The starting design was a nanobody set against a mostly helical face of a bacterial plasmid stability protein.

Target sequence: MKYLLDTNVISEIRKRNSNPRVLSYMRNIPIEDLFLSVVCIGEIAKGIEKLPLGKKKEELAYWLDSAVPEQFADCILPLDSECMQEWGRMCAKSKRTLPVLDSLIAATALVHRLILLTRNISDFEDIPGLSCISPWNGKH

Starting nanobody: EVQLVESGGGLVQPGGSLRLSCAASGFTFLGAPFIGWVRRAPGKGEELVAYINPFEFYTDYADSVKGRFTISADISKNTAYLQMNSLRVEDTAVYYCAKGFSLVSPDFDHWGQGTLVTVSS

Here is the predicted structure of the unmutated complex.
Amino acid sequence: MKYLLDTNVISEIRKRNSNPRVLSYMRNIPIEDLFLSVVCIGEIAKGIEKLPLGKKKEELAYWLDSAVPEQFADCILPLDSECMQEWGRMCAKSKRTLPVLDSLIAATALVHRLILLTRNISDFEDIPGLSCISPWNGKH
Amino acid sequence: EVQLVESGGGLVQPGGSLRLSCAASGFTFLGAPFIGWVRRAPGKGEELVAYINPFEFYTDYADSVKGRFTISADISKNTAYLQMNSLRVEDTAVYYCAKGFSLVSPDFDHWGQGTLVTVSS
């Protein structure tokens, strides 16, 4: 099983007091089966930029700039032409205006046949063909 | 090819100190979700002694070694260390450096050959 991580999953597992259900779900998933979107990288970078100057900001910036590329290497997925074409098709077929960042993440998961791990599966329920699991509510 | 090479073991008297080193090749410690030290004493199972998670800037220790042992890593040398102070006879074991695979749990998939630590008077 291979998974695309939404930003809220990465944010949760980095907490010192992470939700035990999330940790239990993630425990047996090898890091090589975990993928990130460049959208997630951008959202994390934005969050770090909003932090006040200090040690925490510096450590998180180093983590995003150095550790994440080393750990996720070939598993940081771009928004290439295939992904953007799927995004266009998905948005055109939708009965609602899809939020841009969520729909880009969903299109990435569809193109790469990944299960999307996210806290808020309701945000994605109306996207055909998308497999979506919440580690907060998932069994085991 | 992932390899871990431990060094720094030896014979030491109770109350003494040793520093173990673990040199890694085939991967970077910065890229690993966990690096740990596991020991195996004669007649006993394996015990996770200490681990470090670079993502969370987090270390943890077995209760049996808290306050006496310190795990650290030098990212630029791709080397992990275990500083062992106030050694006791029960710390006698083969010590293994281990590489993790899980982003959230200190479960390991690679070990070195180990280095022997003997604590006796």

All structures and binding effects were computed, and none was measured. Numbering runs sequentially along each chain and follows no antibody scheme.

In the nanobody's CDR3, Leu103 and Val104 lay in a hydrophobic patch around target Ile13, Phe101 met a target loop, and Ser102, Ser105 and Asp107 gathered around target Arg27. In CDR2, Phe55 rested on the target helix bearing Trp63 and Gln71, and Tyr58 touched target Arg16. In CDR1, Thr28 and Leu30 reached target Glu70. Each candidate was compared with the template, the best design up to that point.

Aspartate in place of Val104 was strongly disfavored by the calculation. The valine had nestled among target Ile13, Leu23, Met26 and Arg27, whereas the candidate could not be placed reliably. Burying a carboxylate among largely nonpolar groups was probably too costly.

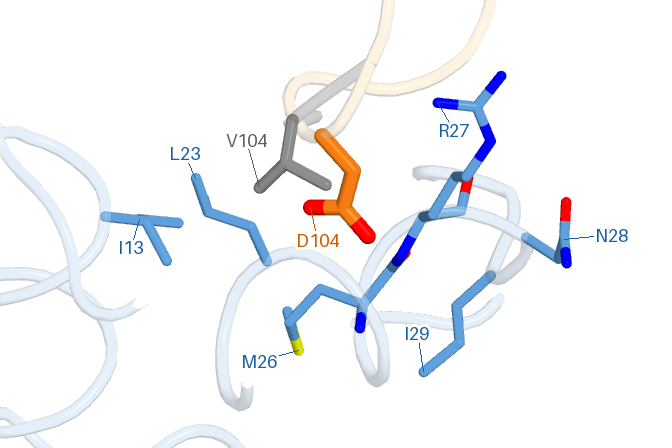
Aspartate (orange) in place of Val104 (gray), overlaid on the template's pose, with target residues including Ile13, Leu23 and Met26 in blue. Throughout, dashed lines are the polar contacts of just the one model drawn; some don't hold up in repeat predictions, and the text doesn't count them.

Valine in place of Phe101 was predicted to weaken binding greatly. The ring had covered target Pro30 while its backbone hydrogen-bonded to that of target Ile31. No dependable complex emerged, but a short, branched side chain might both lose the packing and disturb the backbone pairing.

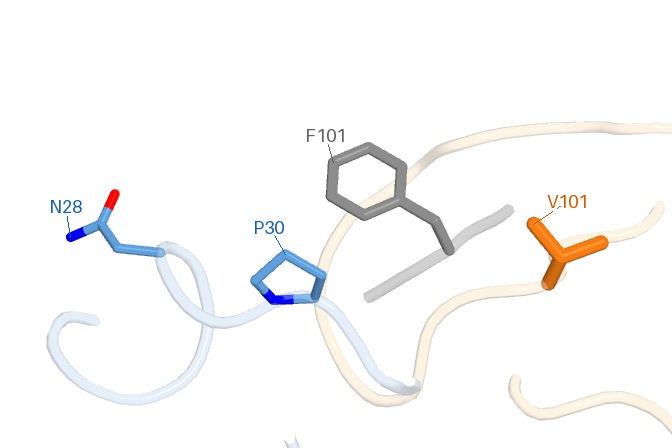
Valine in place of Phe101, beside target Asn28 and Pro30.

With tryptophan in place of Val104, predicted binding was far weaker, and the binding mode became uncertain. Tryptophan is hydrophobic too, so the likely problem was size: the space between target Ile13, Leu23 and Met26 seemed too tight for an indole.

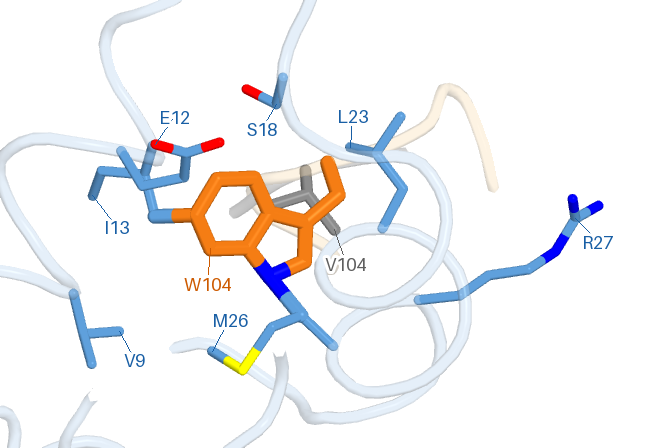
Tryptophan in place of Val104, among target Ile13, Leu23, Met26 and Arg27.

Arginine in place of Pro54, in CDR2, was favored by the calculation. Proline had made no lasting contact, and arginine only grazed target Ala67 and Gln71. Elsewhere, however, binder Pro33 gained packing on target Ile31, and binder Phe55 on target Ile13 and Arg14. Removing proline's backbone constraint may have let the loops settle better. This candidate became the template.

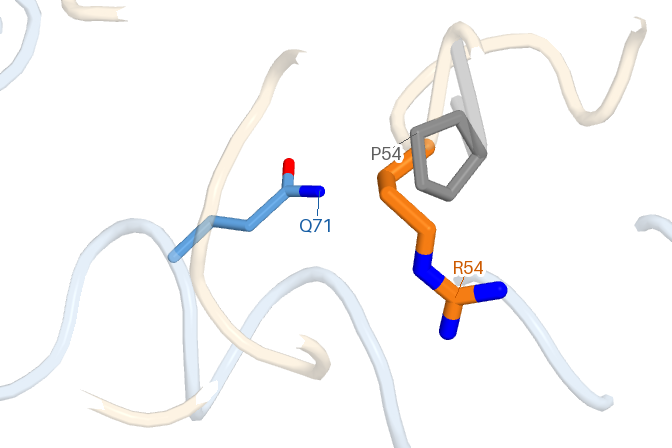
Arginine in place of Pro54, near target Gln71.

Glycine in place of Ser105 weakened predicted binding. Serine had both hydrogen-bonded to target Arg27 and leaned against it, while glycine hardly reached it. The loss could have reflected the bond, the packing or glycine's added flexibility.

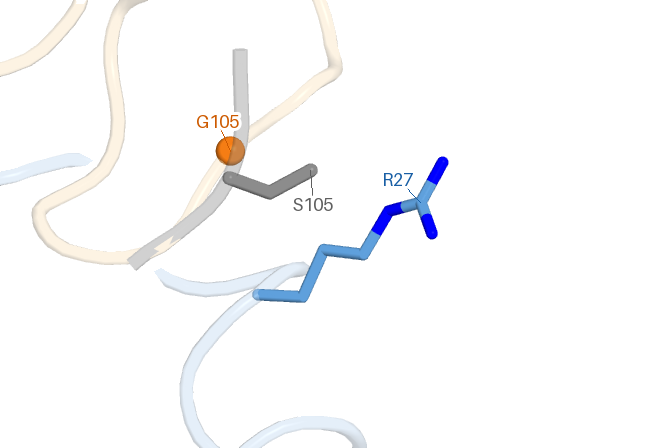
Glycine in place of Ser105, beside target Arg27.

Arginine in place of Ser102 was heavily disfavored by the calculation. Serine's hydrogen bond to the backbone of target Arg27 gave way to one with the backbone of target Asn28, against which the arginine also lay. Binder Leu103 gained contact with target Ile31, but binder Asp107 lost its salt bridge to target Arg27. A long cationic side chain apparently upset this polar cluster.

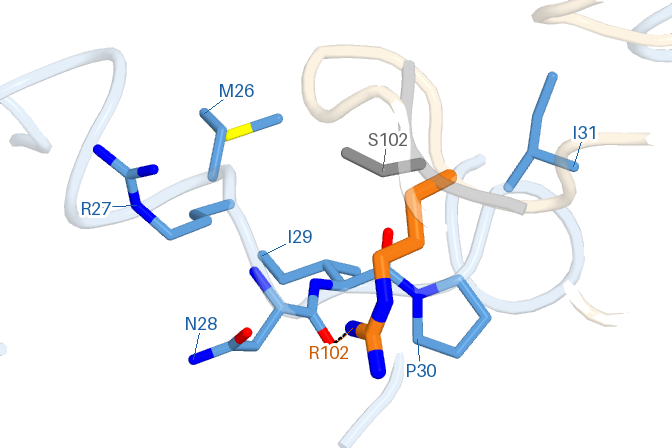
Arginine in place of Ser102, along target Met26 to Ile31.

Alanine in place of Ser105 left predicted binding essentially unchanged, and the template kept serine. Alanine gave up the hydrogen bond but still pressed against target Arg27. Set beside the glycine result, this suggested that having a small side chain mattered more than having a hydroxyl.

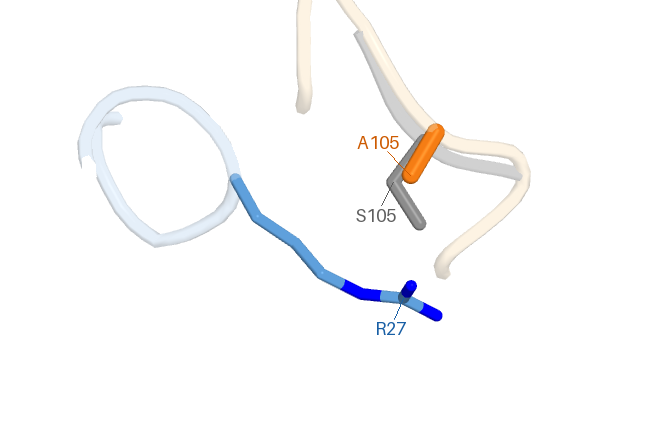
Alanine in place of Ser105, beside target Arg27.

Aspartate in place of Leu30 was neutral in the calculation and was not kept. Where leucine had touched target Glu70, aspartate brought like charges together, and binder Thr28 lost its hydrogen bond to that glutamate. Other changes may have compensated: binder Arg54 formed a salt bridge with it, and binder residues 30 and 32 gained backbone hydrogen bonds to target Gln71.

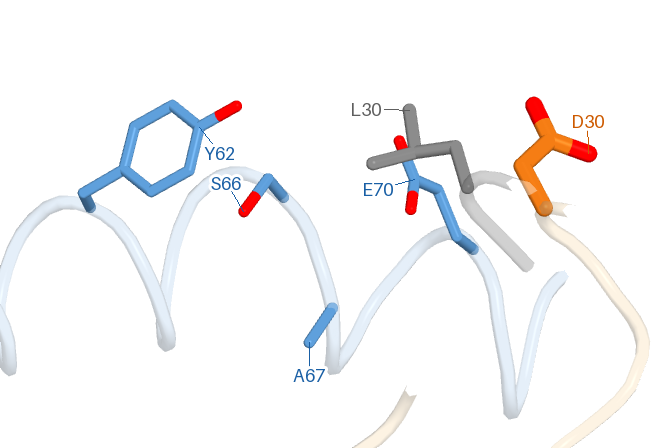
Aspartate in place of Leu30, with target Tyr62, Ser66, Ala67 and Glu70.

Tyrosine in place of Ser102 was predicted to weaken binding. The ring spread over target Asn28, Ile29 and Pro30, but target Arg27 lost both the serine's hydrogen bond and the salt bridge from binder Asp107. As with arginine here, new contact area did not seem to repay the disruption.

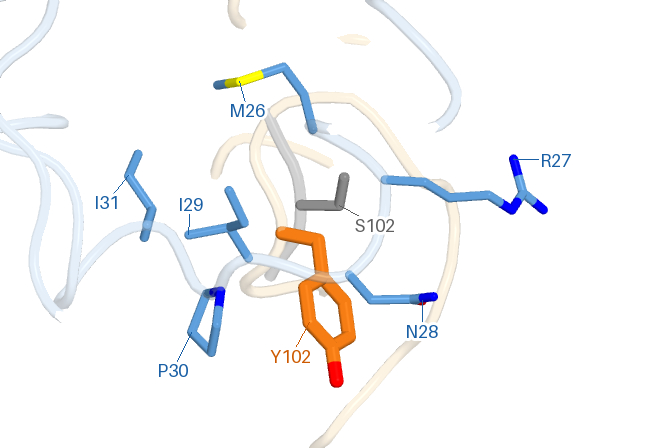
Tyrosine in place of Ser102, along target Met26 to Ile31.

A candidate combining tryptophan in place of Val104 with leucine in place of Asp107 was strongly disfavored by the calculation. It yielded no trustworthy arrangement on the target. Leucine could not supply the salt bridge to target Arg27, but tryptophan alone had already been very damaging, so the cost of losing aspartate remained unknown.

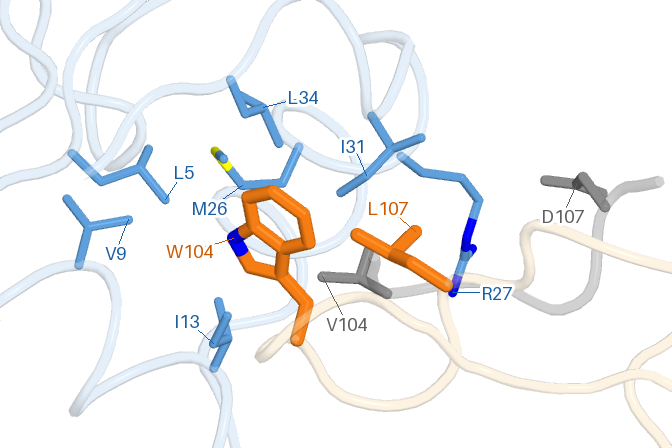
Tryptophan in place of Val104 and leucine in place of Asp107, with target Ile13, Met26, Arg27 and Leu34.

Isoleucine in place of Ala32, in CDR1, was predicted to strengthen binding and was carried forward. Both residues only brushed target Gln71, so the effect was probably indirect. Binder Arg54 gained a salt bridge to target Glu70, while binder Phe55 and Leu103 reached target Phe72 and Ile31, respectively. These gains apparently outweighed the loss of binder Thr28's hydrogen bond and of Phe55's contacts with target Arg14.

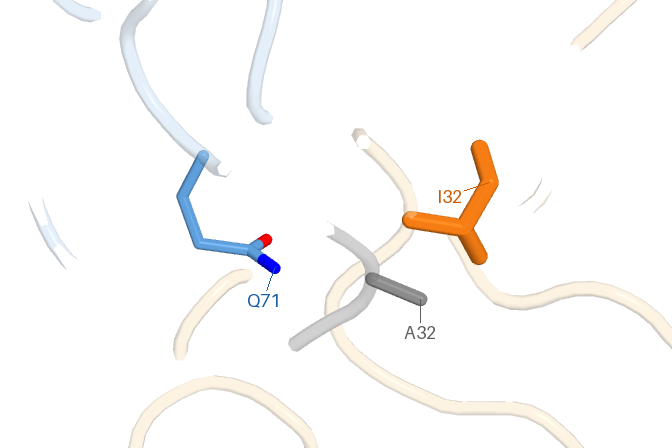
Isoleucine in place of Ala32, near target Gln71.

Alanine in place of Leu30 made no appreciable difference to predicted binding, and leucine stayed. Contact with target Glu70 dwindled and binder Leu103 left target Phe72, while binder Ile32 gained a backbone hydrogen bond to target Gln71. Together with the aspartate result, this implied that the leucine side chain contributed little.

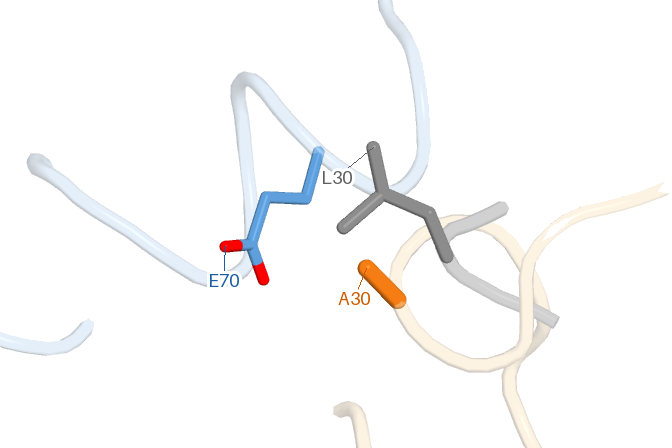
Alanine in place of Leu30, beside target Glu70.

Methionine in place of Phe55 was disfavored by the calculation. Methionine kept contact with target Ile13 and Trp63 and added Arg14, but no longer covered Gln71 or Phe72. Binder Arg54 also lost its salt bridge, and binder Phe57 came away from target Tyr62 and Ala67. A rigid, broad ring may have held CDR2 in position better than a flexible chain.

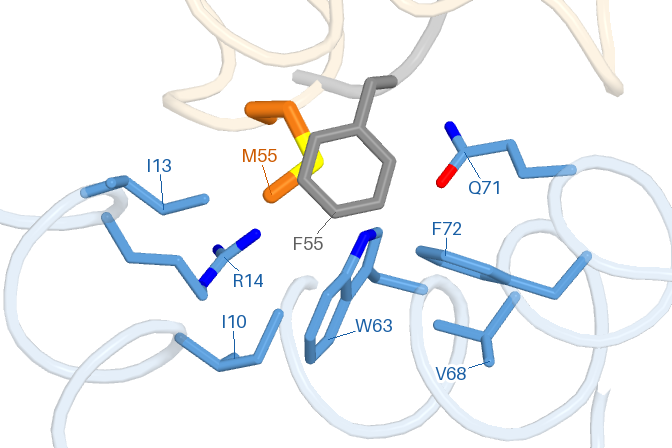
Methionine in place of Phe55, among target Ile13, Arg14, Trp63, Gln71 and Phe72.

Arginine in place of Gly31, together with isoleucine in place of Tyr58, strengthened predicted binding, and both entered the template. Glycine had only skimmed the target, whereas arginine lay against target Ala73, and binder Leu30 gained a backbone hydrogen bond to target Gln71. Tyr58 no longer had a persistent contact by this stage, and isoleucine made none. The contacts pointed toward position 31, but neither substitution was tested alone.

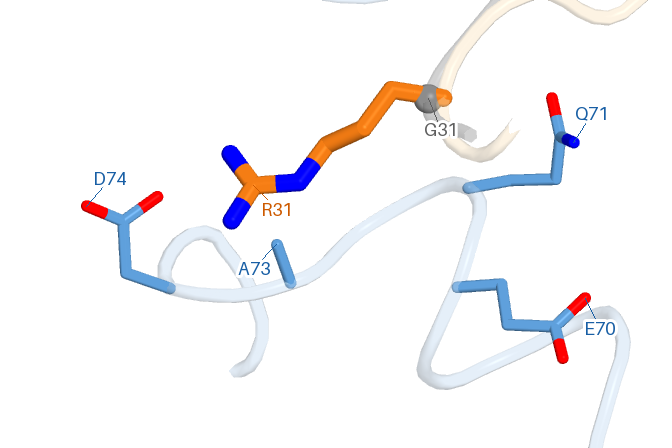
Arginine in place of Gly31, with target Glu70, Gln71, Ala73 and Asp74.

With leucine in place of Phe55, binding was predicted to weaken. Leucine retained the backbone hydrogen bond to target Trp63 and lay along that helix, but lost the ring's contacts with target Ile13 and Phe72. Like methionine, it seemed unable to span the whole site.

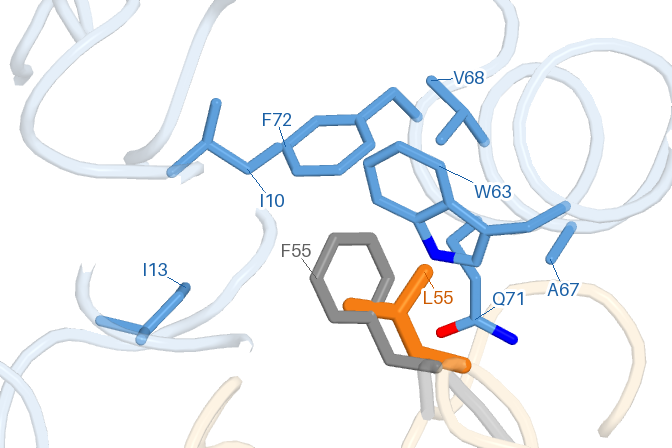
Leucine in place of Phe55, among target Ile13, Trp63, Val68, Gln71 and Phe72.

Proline in place of Arg54, a return to the starting residue, was sharply disfavored by the calculation. The salt bridge to target Glu70 vanished. Binder Phe55 also lost its backbone hydrogen bond to target Trp63 and its contact with target Phe72, and binder Phe57 parted from that tryptophan. Position 54 thus appeared to matter through both charge and loop shape.

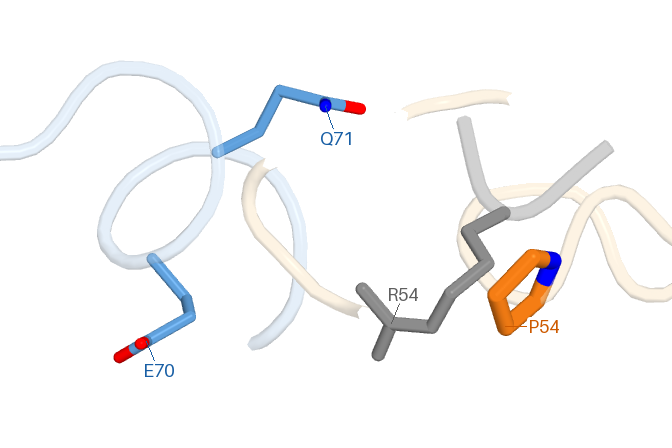
Proline in place of Arg54, near target Glu70 and Gln71.

Tyrosine in place of Arg54, paired with leucine in place of Val104, was predicted to weaken binding severely. The candidate had no reliable placement to interpret. Tyrosine removed the charge facing target Glu70, and leucine may have crowded the valine's site, but their effects could not be separated.

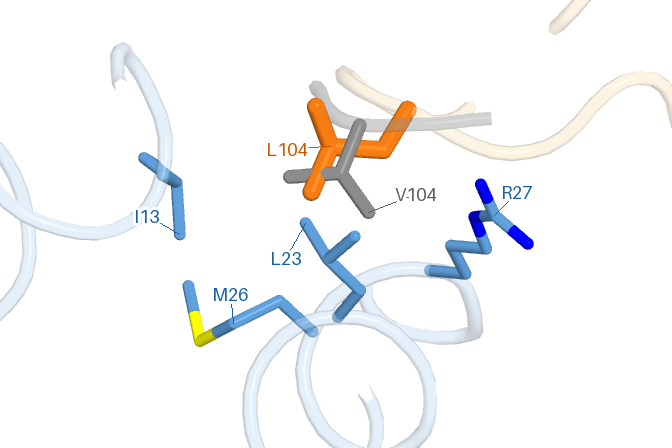
Leucine in place of Val104, among target Ile13, Leu23, Met26 and Arg27.

The best design overall carried arginine in place of Gly31, isoleucine in place of Ala32, arginine in place of Pro54 and isoleucine in place of Tyr58. The calculation favored it far above the start and modelled its interface with confidence.

Final nanobody: EVQLVESGGGLVQPGGSLRLSCAASGFTFLRIPFIGWVRRAPGKGEELVAYINRFEFITDYADSVKGRFTISADISKNTAYLQMNSLRVEDTAVYYCAKGFSLVSPDFDHWGQGTLVTVSS

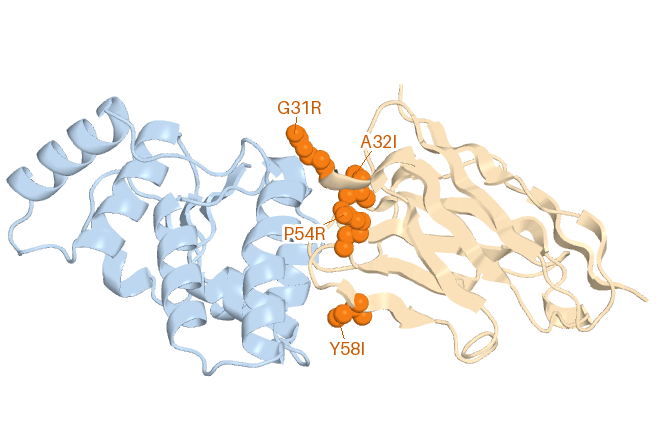
The final complex, with the target pale blue, the binder pale orange and the side chains that differ from the start as orange spheres.

In CDR3, the predictions favored a close fit: an aromatic ring at 101 over target Pro30, a compact hydrophobic valine at 104 beside target Ile13, Leu23 and Met26, serine at 102, and serine or alanine at 105 against target Arg27. Binder Leu103 added hydrophobic packing and Asp107 a salt bridge, though neither was varied alone. In CDR2, they favored arginine at 54 facing target Glu70 and phenylalanine at 55 spanning target Ile13, Trp63 and Phe72, with binder Phe57 alongside. In CDR1, isoleucine was preferred at 32, arginine at 31 was favored in company with isoleucine at 58, and position 30 was tolerant. The choices to avoid, by the same predictions, were proline at 54, nonaromatic replacements at 55 or 101, large side chains at 102, negative charge or bulk at 104, and glycine at 105.